# Substitutions in a minibinder against thioredoxin

The target is thioredoxin from Methylobacterium.

Target sequence: MTIPSVTDATFQAEVLDTAAPVLLKLWAPWCGPCRAMNPVIEEVAAEYADEIAVRAANIEADPAIAERLAVRGIPLLVLFRDGAEVGRVSGVLSKTRVCVFIDGHLGSAE

Starting binder sequence: SVEEILRQYKEFVEKKGLKEFDEDIPNNTEDMYKYLAKLPPEDRELMKYFYNVWWENVAKPKLQ

Computed backbone of the complex, before any changes:
């Protein structure tokens, strides 16, 4: 399954104004490490399908998102809940590390 | 060839006063962000090209 894209125009509705938490992956076409994360994010999206929405943003195509989030490097995963960023983690991560990141933020909200 | 492109990459970063990417810490692009901000627009596309060649041939193989 392809991870749905978010643009500068849809960011508010698709990432902030959502009932479910959103995991946002920030990437760019020139980013080799971003491609290495694709299989990890697809597995996470499948595993968490009933708990979170997973979205992707191409920061070359939609630079306002990168500016808004003060992106300093990619790949970057940002977790949003109730219209606010609750955490972020960068770099090439194992599925286990991504799941720990998600669970750590969503588990504490319970 | 990849070897020639990597030689050109090394000459390019030296000429521009930048450092080569560290293949032992290839987990994100923070240095790439800094370099793109310093470079004039015409050099940015070339730097992106060199980064991808470097990543695929130097950094990625070290990750296995």
């Amino acid at each position: 399954m392809t991870i749905p894209s978010v643009t500068d125009a849809t960011f508010q509705a698709e990432v902030l104004d959502t009932a479910a938490p959103v995991l946002l992956k920030l990437w760019a076409p020139w980013c080799g490490p971003c491609r290495a994360m694709n299989p990890v994010i697809e597995e996470v999206a499948a595993e968490y399908a009933d708990e979170i929405a997973v979205r992707a943003a191409n920061i070359e195509a939609d630079p306002a998102i990168a500016e808004r989030l003060a992106v300093r490097g990619i790949p970057l995963l940002v977790l949003f809940r109730d219209g606010a960023e609750v955490g972020r983690v960068s770099g090439v991560l194992s599925k286990t590390r991504v799941c720990v990141f998600i669970d750590g933020h969503l588990g504490s909200a319970e | 060839s990849v070897e020639e492109i990597l030689r050109q990459y090394k000459e390019f970063v030296e000429k521009k006063g930048l450092k080569e990417f560290d293949e032992d810490i290839p987990n994100n692009t923070e240095d790439m962000y800094k370099y793109l901000a310093k470079l004039p627009p015409e050099d940015r596309e070339l730097m992106k090209y060199f980064y991808n060649v470097w990543w695929e041939n130097v950094a990625k193989p070290k990750l296995q």

All structures and effects on binding described here come from computation, not from measurement.

## 1. Binder positions 27, 29, 48 and 55

Changing Asn27 to Val, Thr29 to Ser, Lys48 to Arg and Trp55 to Tyr is predicted to be harmful. In the starting binder, Asn27 and Thr29 hydrogen-bond to the backbone of target Val92 and Ile74, respectively. Lys48 forms a salt bridge with target Glu60, and Trp55 covers target Gly32 and Pro33. The variant cannot be placed reliably, and no single substitution can be blamed. The start remains the working design.

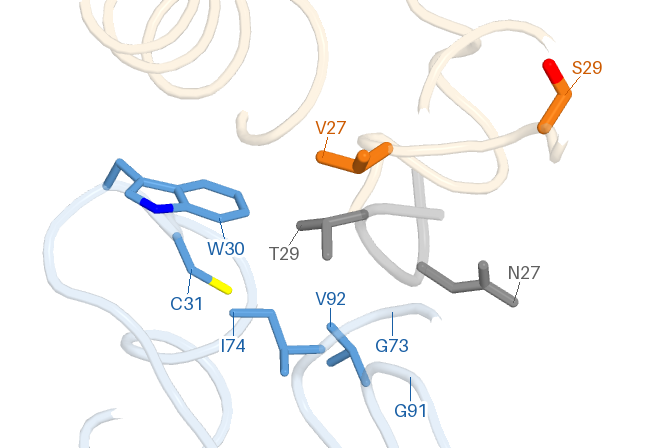
Thr29 to Ser and Asn27 to Val, overlaid on the earlier pose near target Trp30, Ile74 and Val92, with old side chains gray, new ones orange and target residues blue. These views use one predicted model apiece and draw its polar contacts as dashes; the discussion ignores those that don't recur across predictions.

## 2. Binder position 32

Met32 to Asp comes out behind in the prediction. The methionine, in the binder's second helix, rests against target Trp30. Aspartate yields no dependable bound model, probably because a short, charged side chain is a poor partner for an indole ring. Met32 stays.

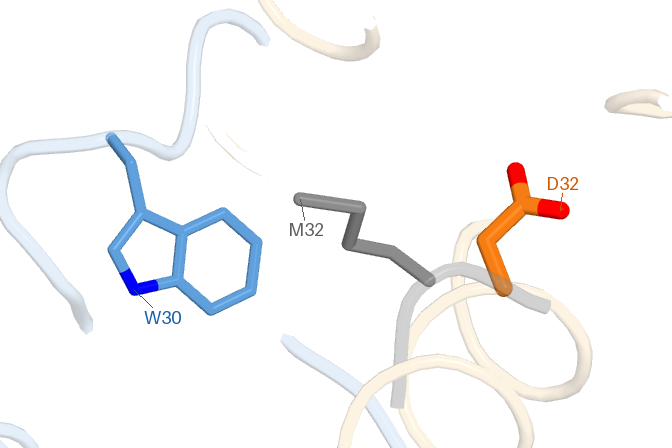
Met32 to Asp beside target Trp30.

## 3. Binder position 33

Tyr33 to Ile is predicted to boost binding greatly. The tyrosine, also in helix 2, touches target Trp30, Ile59 and the loop from Val71 to Ile74, whereas isoleucine touches only Trp30 and Ile59. Binder Glu30 gains contact with target Arg72, while binder Asn27 and Thr29 lose their backbone-to-backbone hydrogen bonds. A smaller hydrophobic residue may let the helix settle more comfortably despite these losses. This variant becomes the working design.

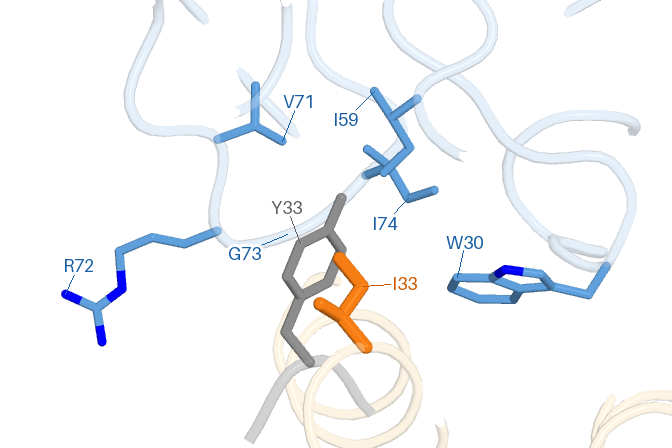
Tyr33 to Ile with target Trp30, Ile59 and Val71 through Ile74.

## 4. Binder positions 25, 32, 51 and 56

Together, Ile25 to Tyr, Met32 to Tyr, Tyr51 to Phe and Glu56 to Asp are predicted to destabilize the complex severely. The original residues meet target Pro33 and Val92 (Ile25), Trp30 (Met32), and Trp30 and Pro33 (Tyr51), while Glu56 only grazes target Arg35. No trustworthy arrangement emerges for the variant. The new tyrosines might crowd the interface, but the effects cannot be separated. All four are dropped.

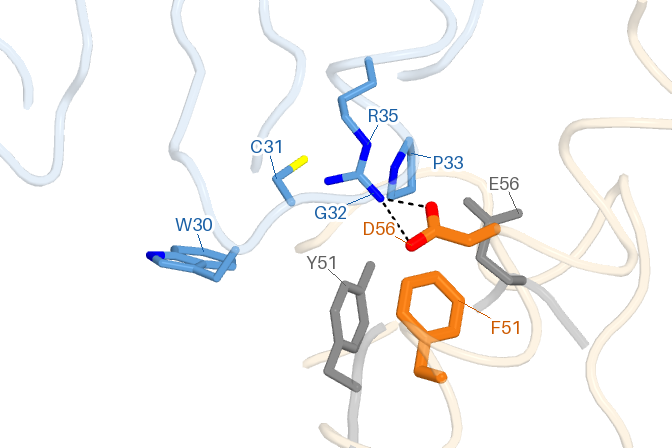
Tyr51 to Phe and Glu56 to Asp near target Trp30, Pro33 and Arg35.

## 5. Binder position 40

For Pro40 to Ser, the predicted effect is negative. Neither residue makes lasting contact with the target from this binder loop, so contacts do not explain the result. The working design is unchanged.

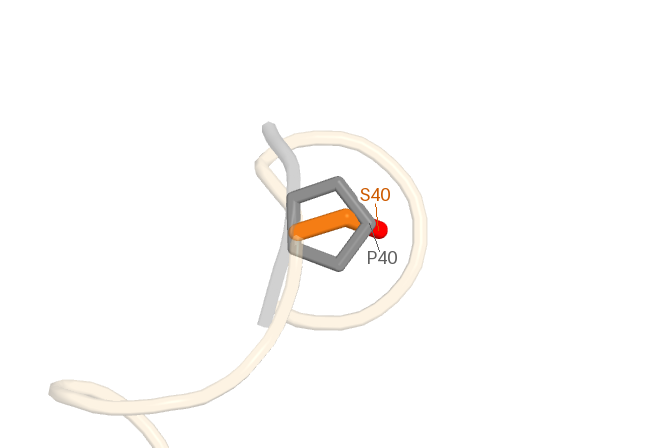
Pro40 to Ser, with no target residue close enough to draw.

## 6. Binder position 36

Leu36 to Arg is predicted to be very harmful. Leucine is another helix 2 residue pressed against target Trp30, and with arginine the binder's placement becomes uncertain. The likely cost is putting a long, charged group into hydrophobic packing. Leu36 is retained.

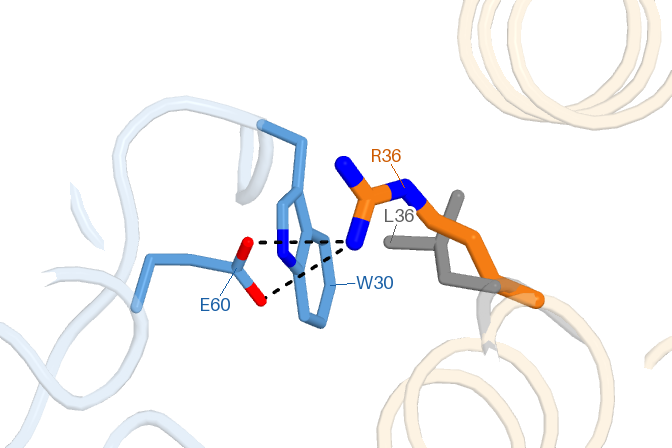
Leu36 to Arg near target Trp30 and Glu60.

## 7. Binder position 32

Met32 to Arg is predicted to diminish binding sharply. Methionine's contact with target Trp30 gives way to a complex that cannot be modelled with confidence. Since both charges fare badly here, the site seems to need a nonpolar side chain, and methionine remains.

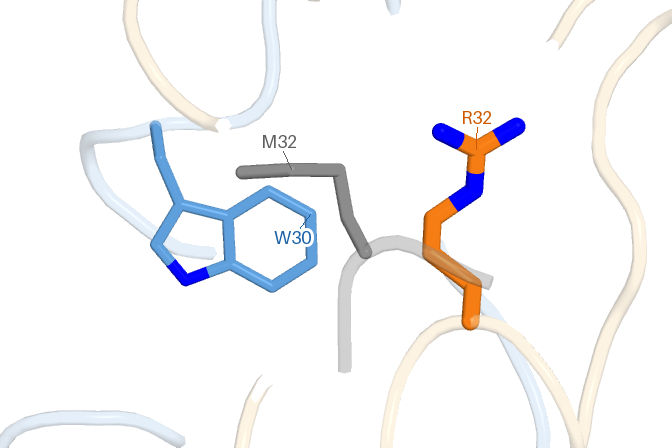
Met32 to Arg beside target Trp30.

## 8. Binder positions 32, 36, 51 and 55

A variant combining Met32 to Tyr, Leu36 to Tyr, Tyr51 to Leu and Trp55 to Phe comes out far behind in the prediction. The first three positions surround target Trp30, and Tyr51 and Trp55 both contact target Pro33. The replacements are largely hydrophobic, yet no convincing bound structure results. This suggests that shape matters too, though it singles out no position. None is kept.

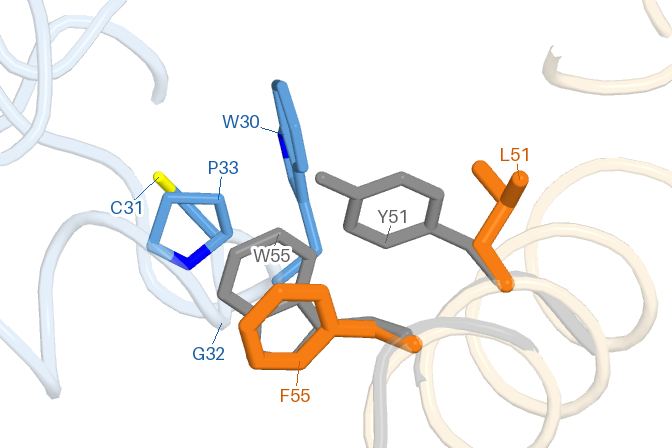
Trp55 to Phe and Tyr51 to Leu, overlaid on the earlier pose near target Trp30, Gly32 and Pro33.

## 9. Binder position 31

Asp31 to Gln is predicted to be harmless, but brings no gain. Neither side chain engages the target consistently from this helix 2 position, which may be why losing the charge matters little. The working design keeps Asp31.

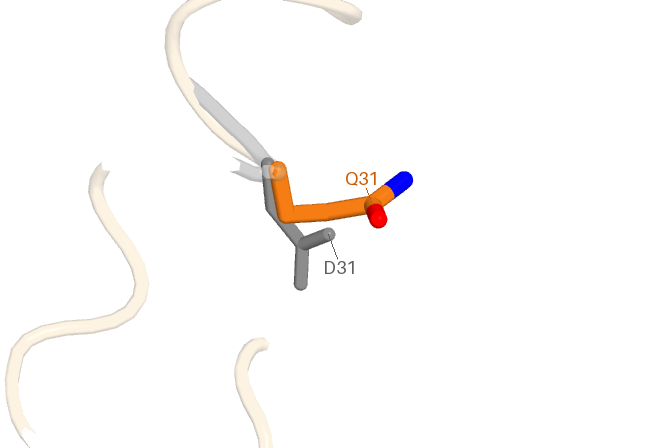
Asp31 to Gln, with no target residue in range.

## 10. Binder position 51

The predicted effect of Tyr51 to Arg is strongly negative. From helix 3, the tyrosine lies against target Trp30 and Pro33, and arginine leaves the binding geometry unresolved. A broad aromatic face probably suits those two rings better than a flexible, charged chain. Tyr51 stays.

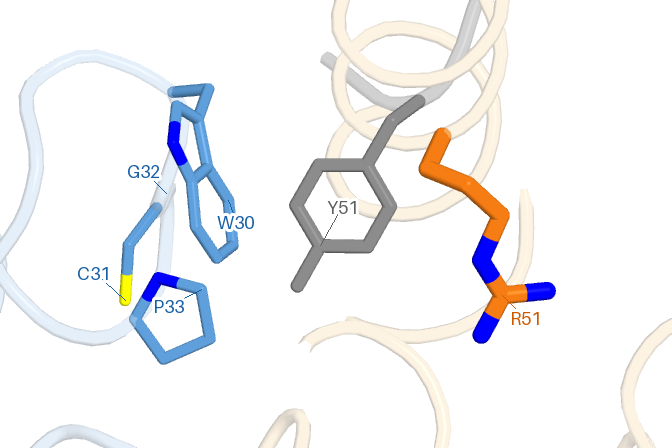
Tyr51 to Arg near target Trp30 through Pro33.

## 11. Binder position 48

Lys48 to Ile is predicted to destabilize the complex greatly. This helix 3 lysine does two jobs: it lies along target Trp30 and pairs its charge with target Glu60. Isoleucine is shorter, branched and unable to form the salt bridge, which may explain why no reliable complex is found. Lysine is kept.

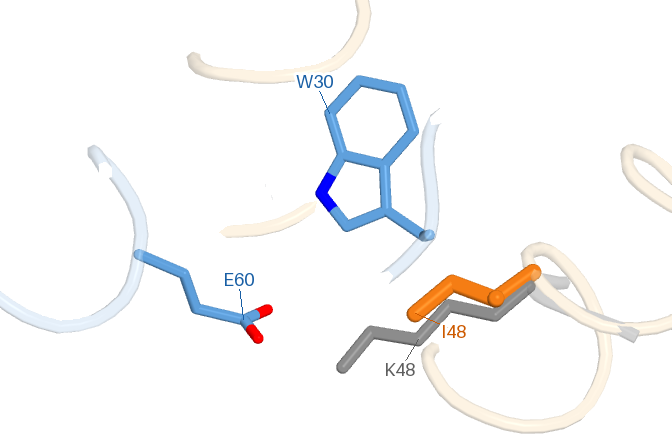
Lys48 to Ile, overlaid on the earlier pose with target Trp30 and Glu60.

## 12. Binder position 27

Asn27 to Lys comes out far ahead in the prediction. Asn27 has no steady target contact in the working design, and lysine makes none either. Neighboring binder Pro26 gains contact with target Ser90, hinting at an indirect adjustment, but contacts alone do not account for so large a gain. Lys27 joins the working design.

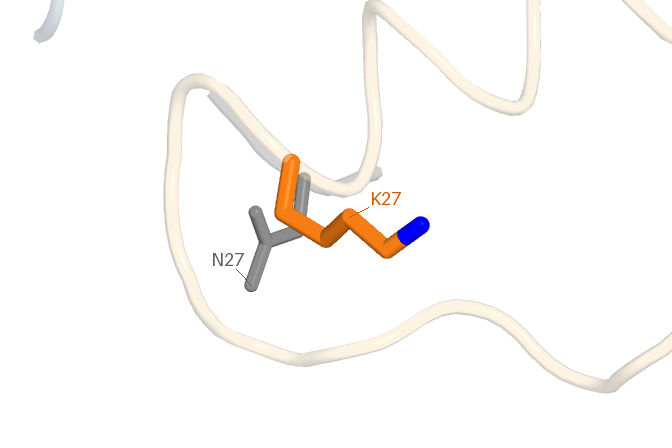
Asn27 to Lys, with no target residue near enough to show.

## 13. Binder positions 20, 28, 31 and 40

The combination of Glu20 to Pro, Asn28 to Ser, Asp31 to Gln and Pro40 to Ser is predicted to be helpful. None of these loop and helix 2 positions holds a target contact before or after. Elsewhere, binder Asn52 gains a hydrogen bond to the backbone of target Gly32, and binder Leu63 reaches target Val92. Target Gly91 trades binder Ile25 for Pro26, which leaves target Gly73.

Tested alone on an earlier design, Gln31 is neutral and Ser40 unfavorable, so the gain may come from the other two or from the combination. All four carry forward.

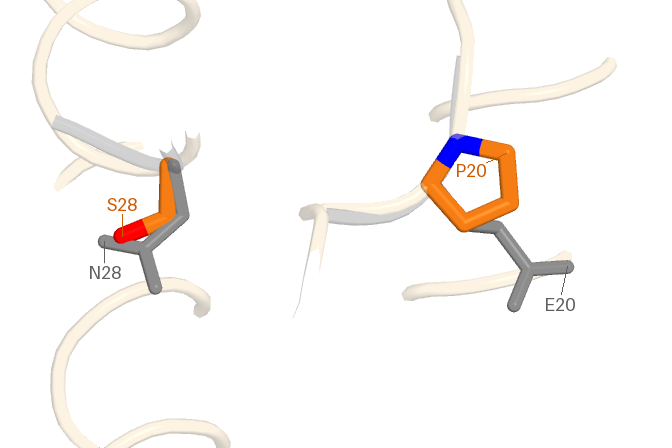
Asn28 to Ser and Glu20 to Pro, with no target residue in range.

## 14. Binder position 51

Tyr51 to Ile is predicted to diminish binding heavily. Isoleucine still touches target Trp30 but misses target Pro33. Binder Thr29 also loses contact with that tryptophan, and binder Asn52 loses its hydrogen bonds to the backbone of target Trp30 and Gly32. The aromatic ring appears to support the surrounding interface, and it is retained.

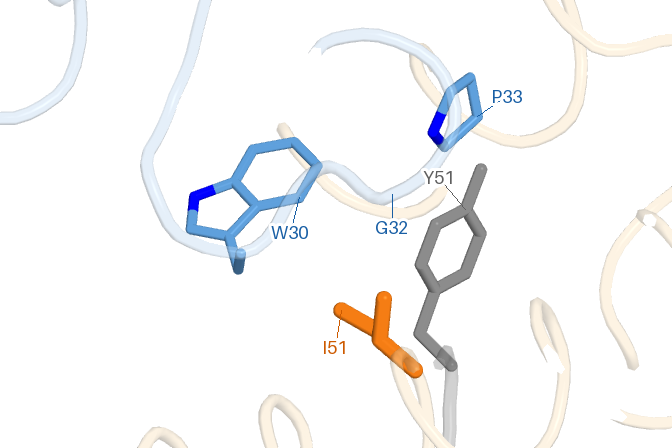
Tyr51 to Ile with target Trp30, Gly32 and Pro33.

## 15. Binder position 30

Glu30 to Tyr leaves predicted binding essentially unchanged. The glutamate, in helix 2, sits against target Arg72 and forms a salt bridge with it. Tyrosine keeps only the packing, so a ring against arginine may offset the lost charge pair. Glu30 stays.

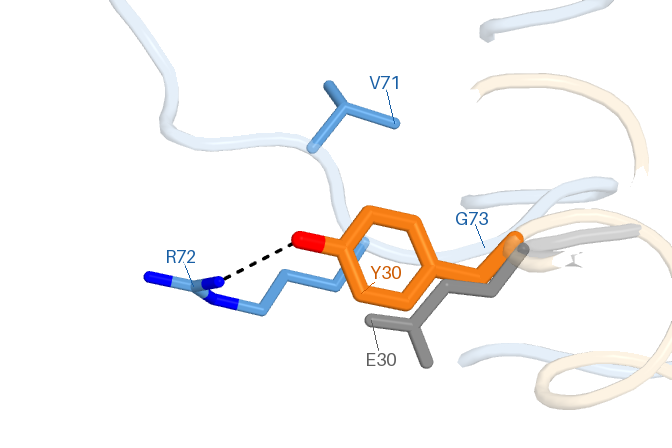
Glu30 to Tyr near target Val71, Arg72 and Gly73.

## 16. Binder position 63

With Leu63 to Trp, the predicted effect is negative. Leucine, near the end of helix 3, touches target Val92, while tryptophan finds no consistent contact. The larger ring may not fit this small hydrophobic spot, and Leu63 remains.

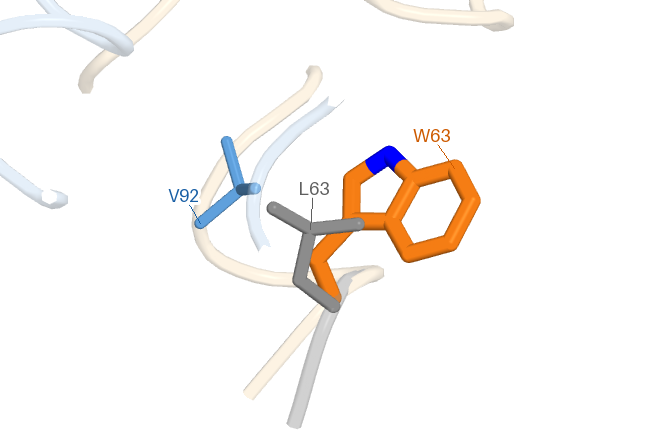
Leu63 to Trp near target Val92.

## 17. Binder position 33

Ile33 to Leu is predicted to be harmless, with no clear benefit. Both residues contact target Trp30 and Ile59, suggesting that a medium-sized aliphatic chain matters more than its branching. Ile33 is kept.

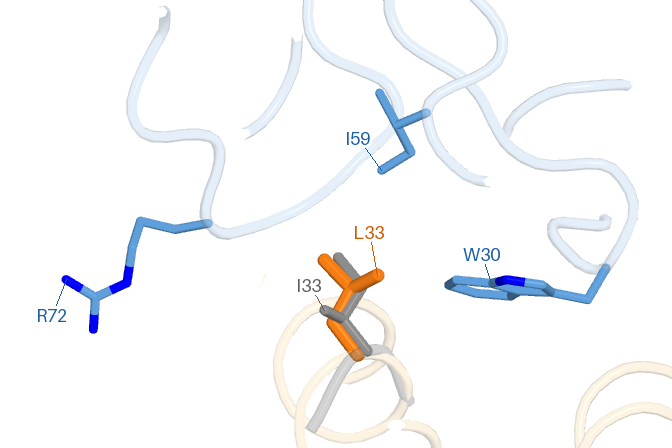
Ile33 to Leu with target Trp30, Ile59 and Arg72.

## The final design

The best design is variant 13, which comes out far ahead of the start in the prediction and has a confidently modelled interface. It carries Tyr33 to Ile, Asn27 to Lys, Glu20 to Pro, Asn28 to Ser, Asp31 to Gln and Pro40 to Ser.

Final binder sequence: SVEEILRQYKEFVEKKGLKPFDEDIPKSTEQMIKYLAKLSPEDRELMKYFYNVWWENVAKPKLQ

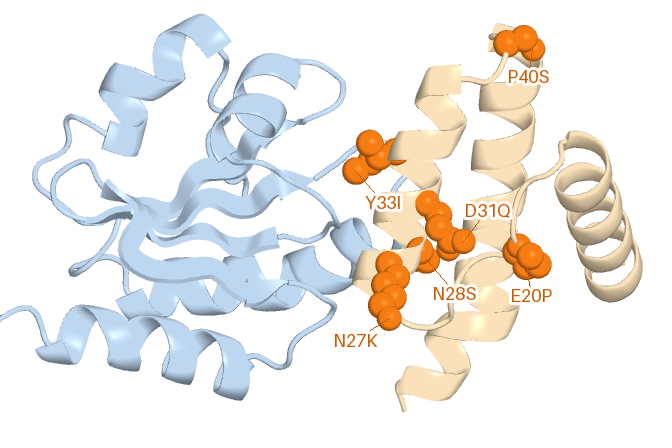
The whole final complex, with the target pale blue, the binder pale orange and side chains that differ from the start as orange spheres.

## What this target wants

The predictions favor a close-fitting, mostly hydrophobic enclosure around target Trp30. On the binder, that means nonpolar Met32 and Leu36, isoleucine or leucine at 33, and aromatic Tyr51, which also reaches target Pro33. Binder Ile25, Trp55 and Leu63 extend the packing to target Val92, though only position 63 is tested alone.

Polar contacts border this core. Binder Lys48 pairs with target Glu60, Thr29 bonds to the backbone of target Ile74, and Asn52 bonds to target Arg35 and nearby backbone. Binder position 30 accepts glutamate or tyrosine against target Arg72. Positions without direct contact also matter, with lysine favored at 27.

The predictions disfavor charge at binder position 32, arginine at 36 or 51, isoleucine at 48 or 51, extra bulk at 33 or 63, and each tested set of simultaneous changes to the core.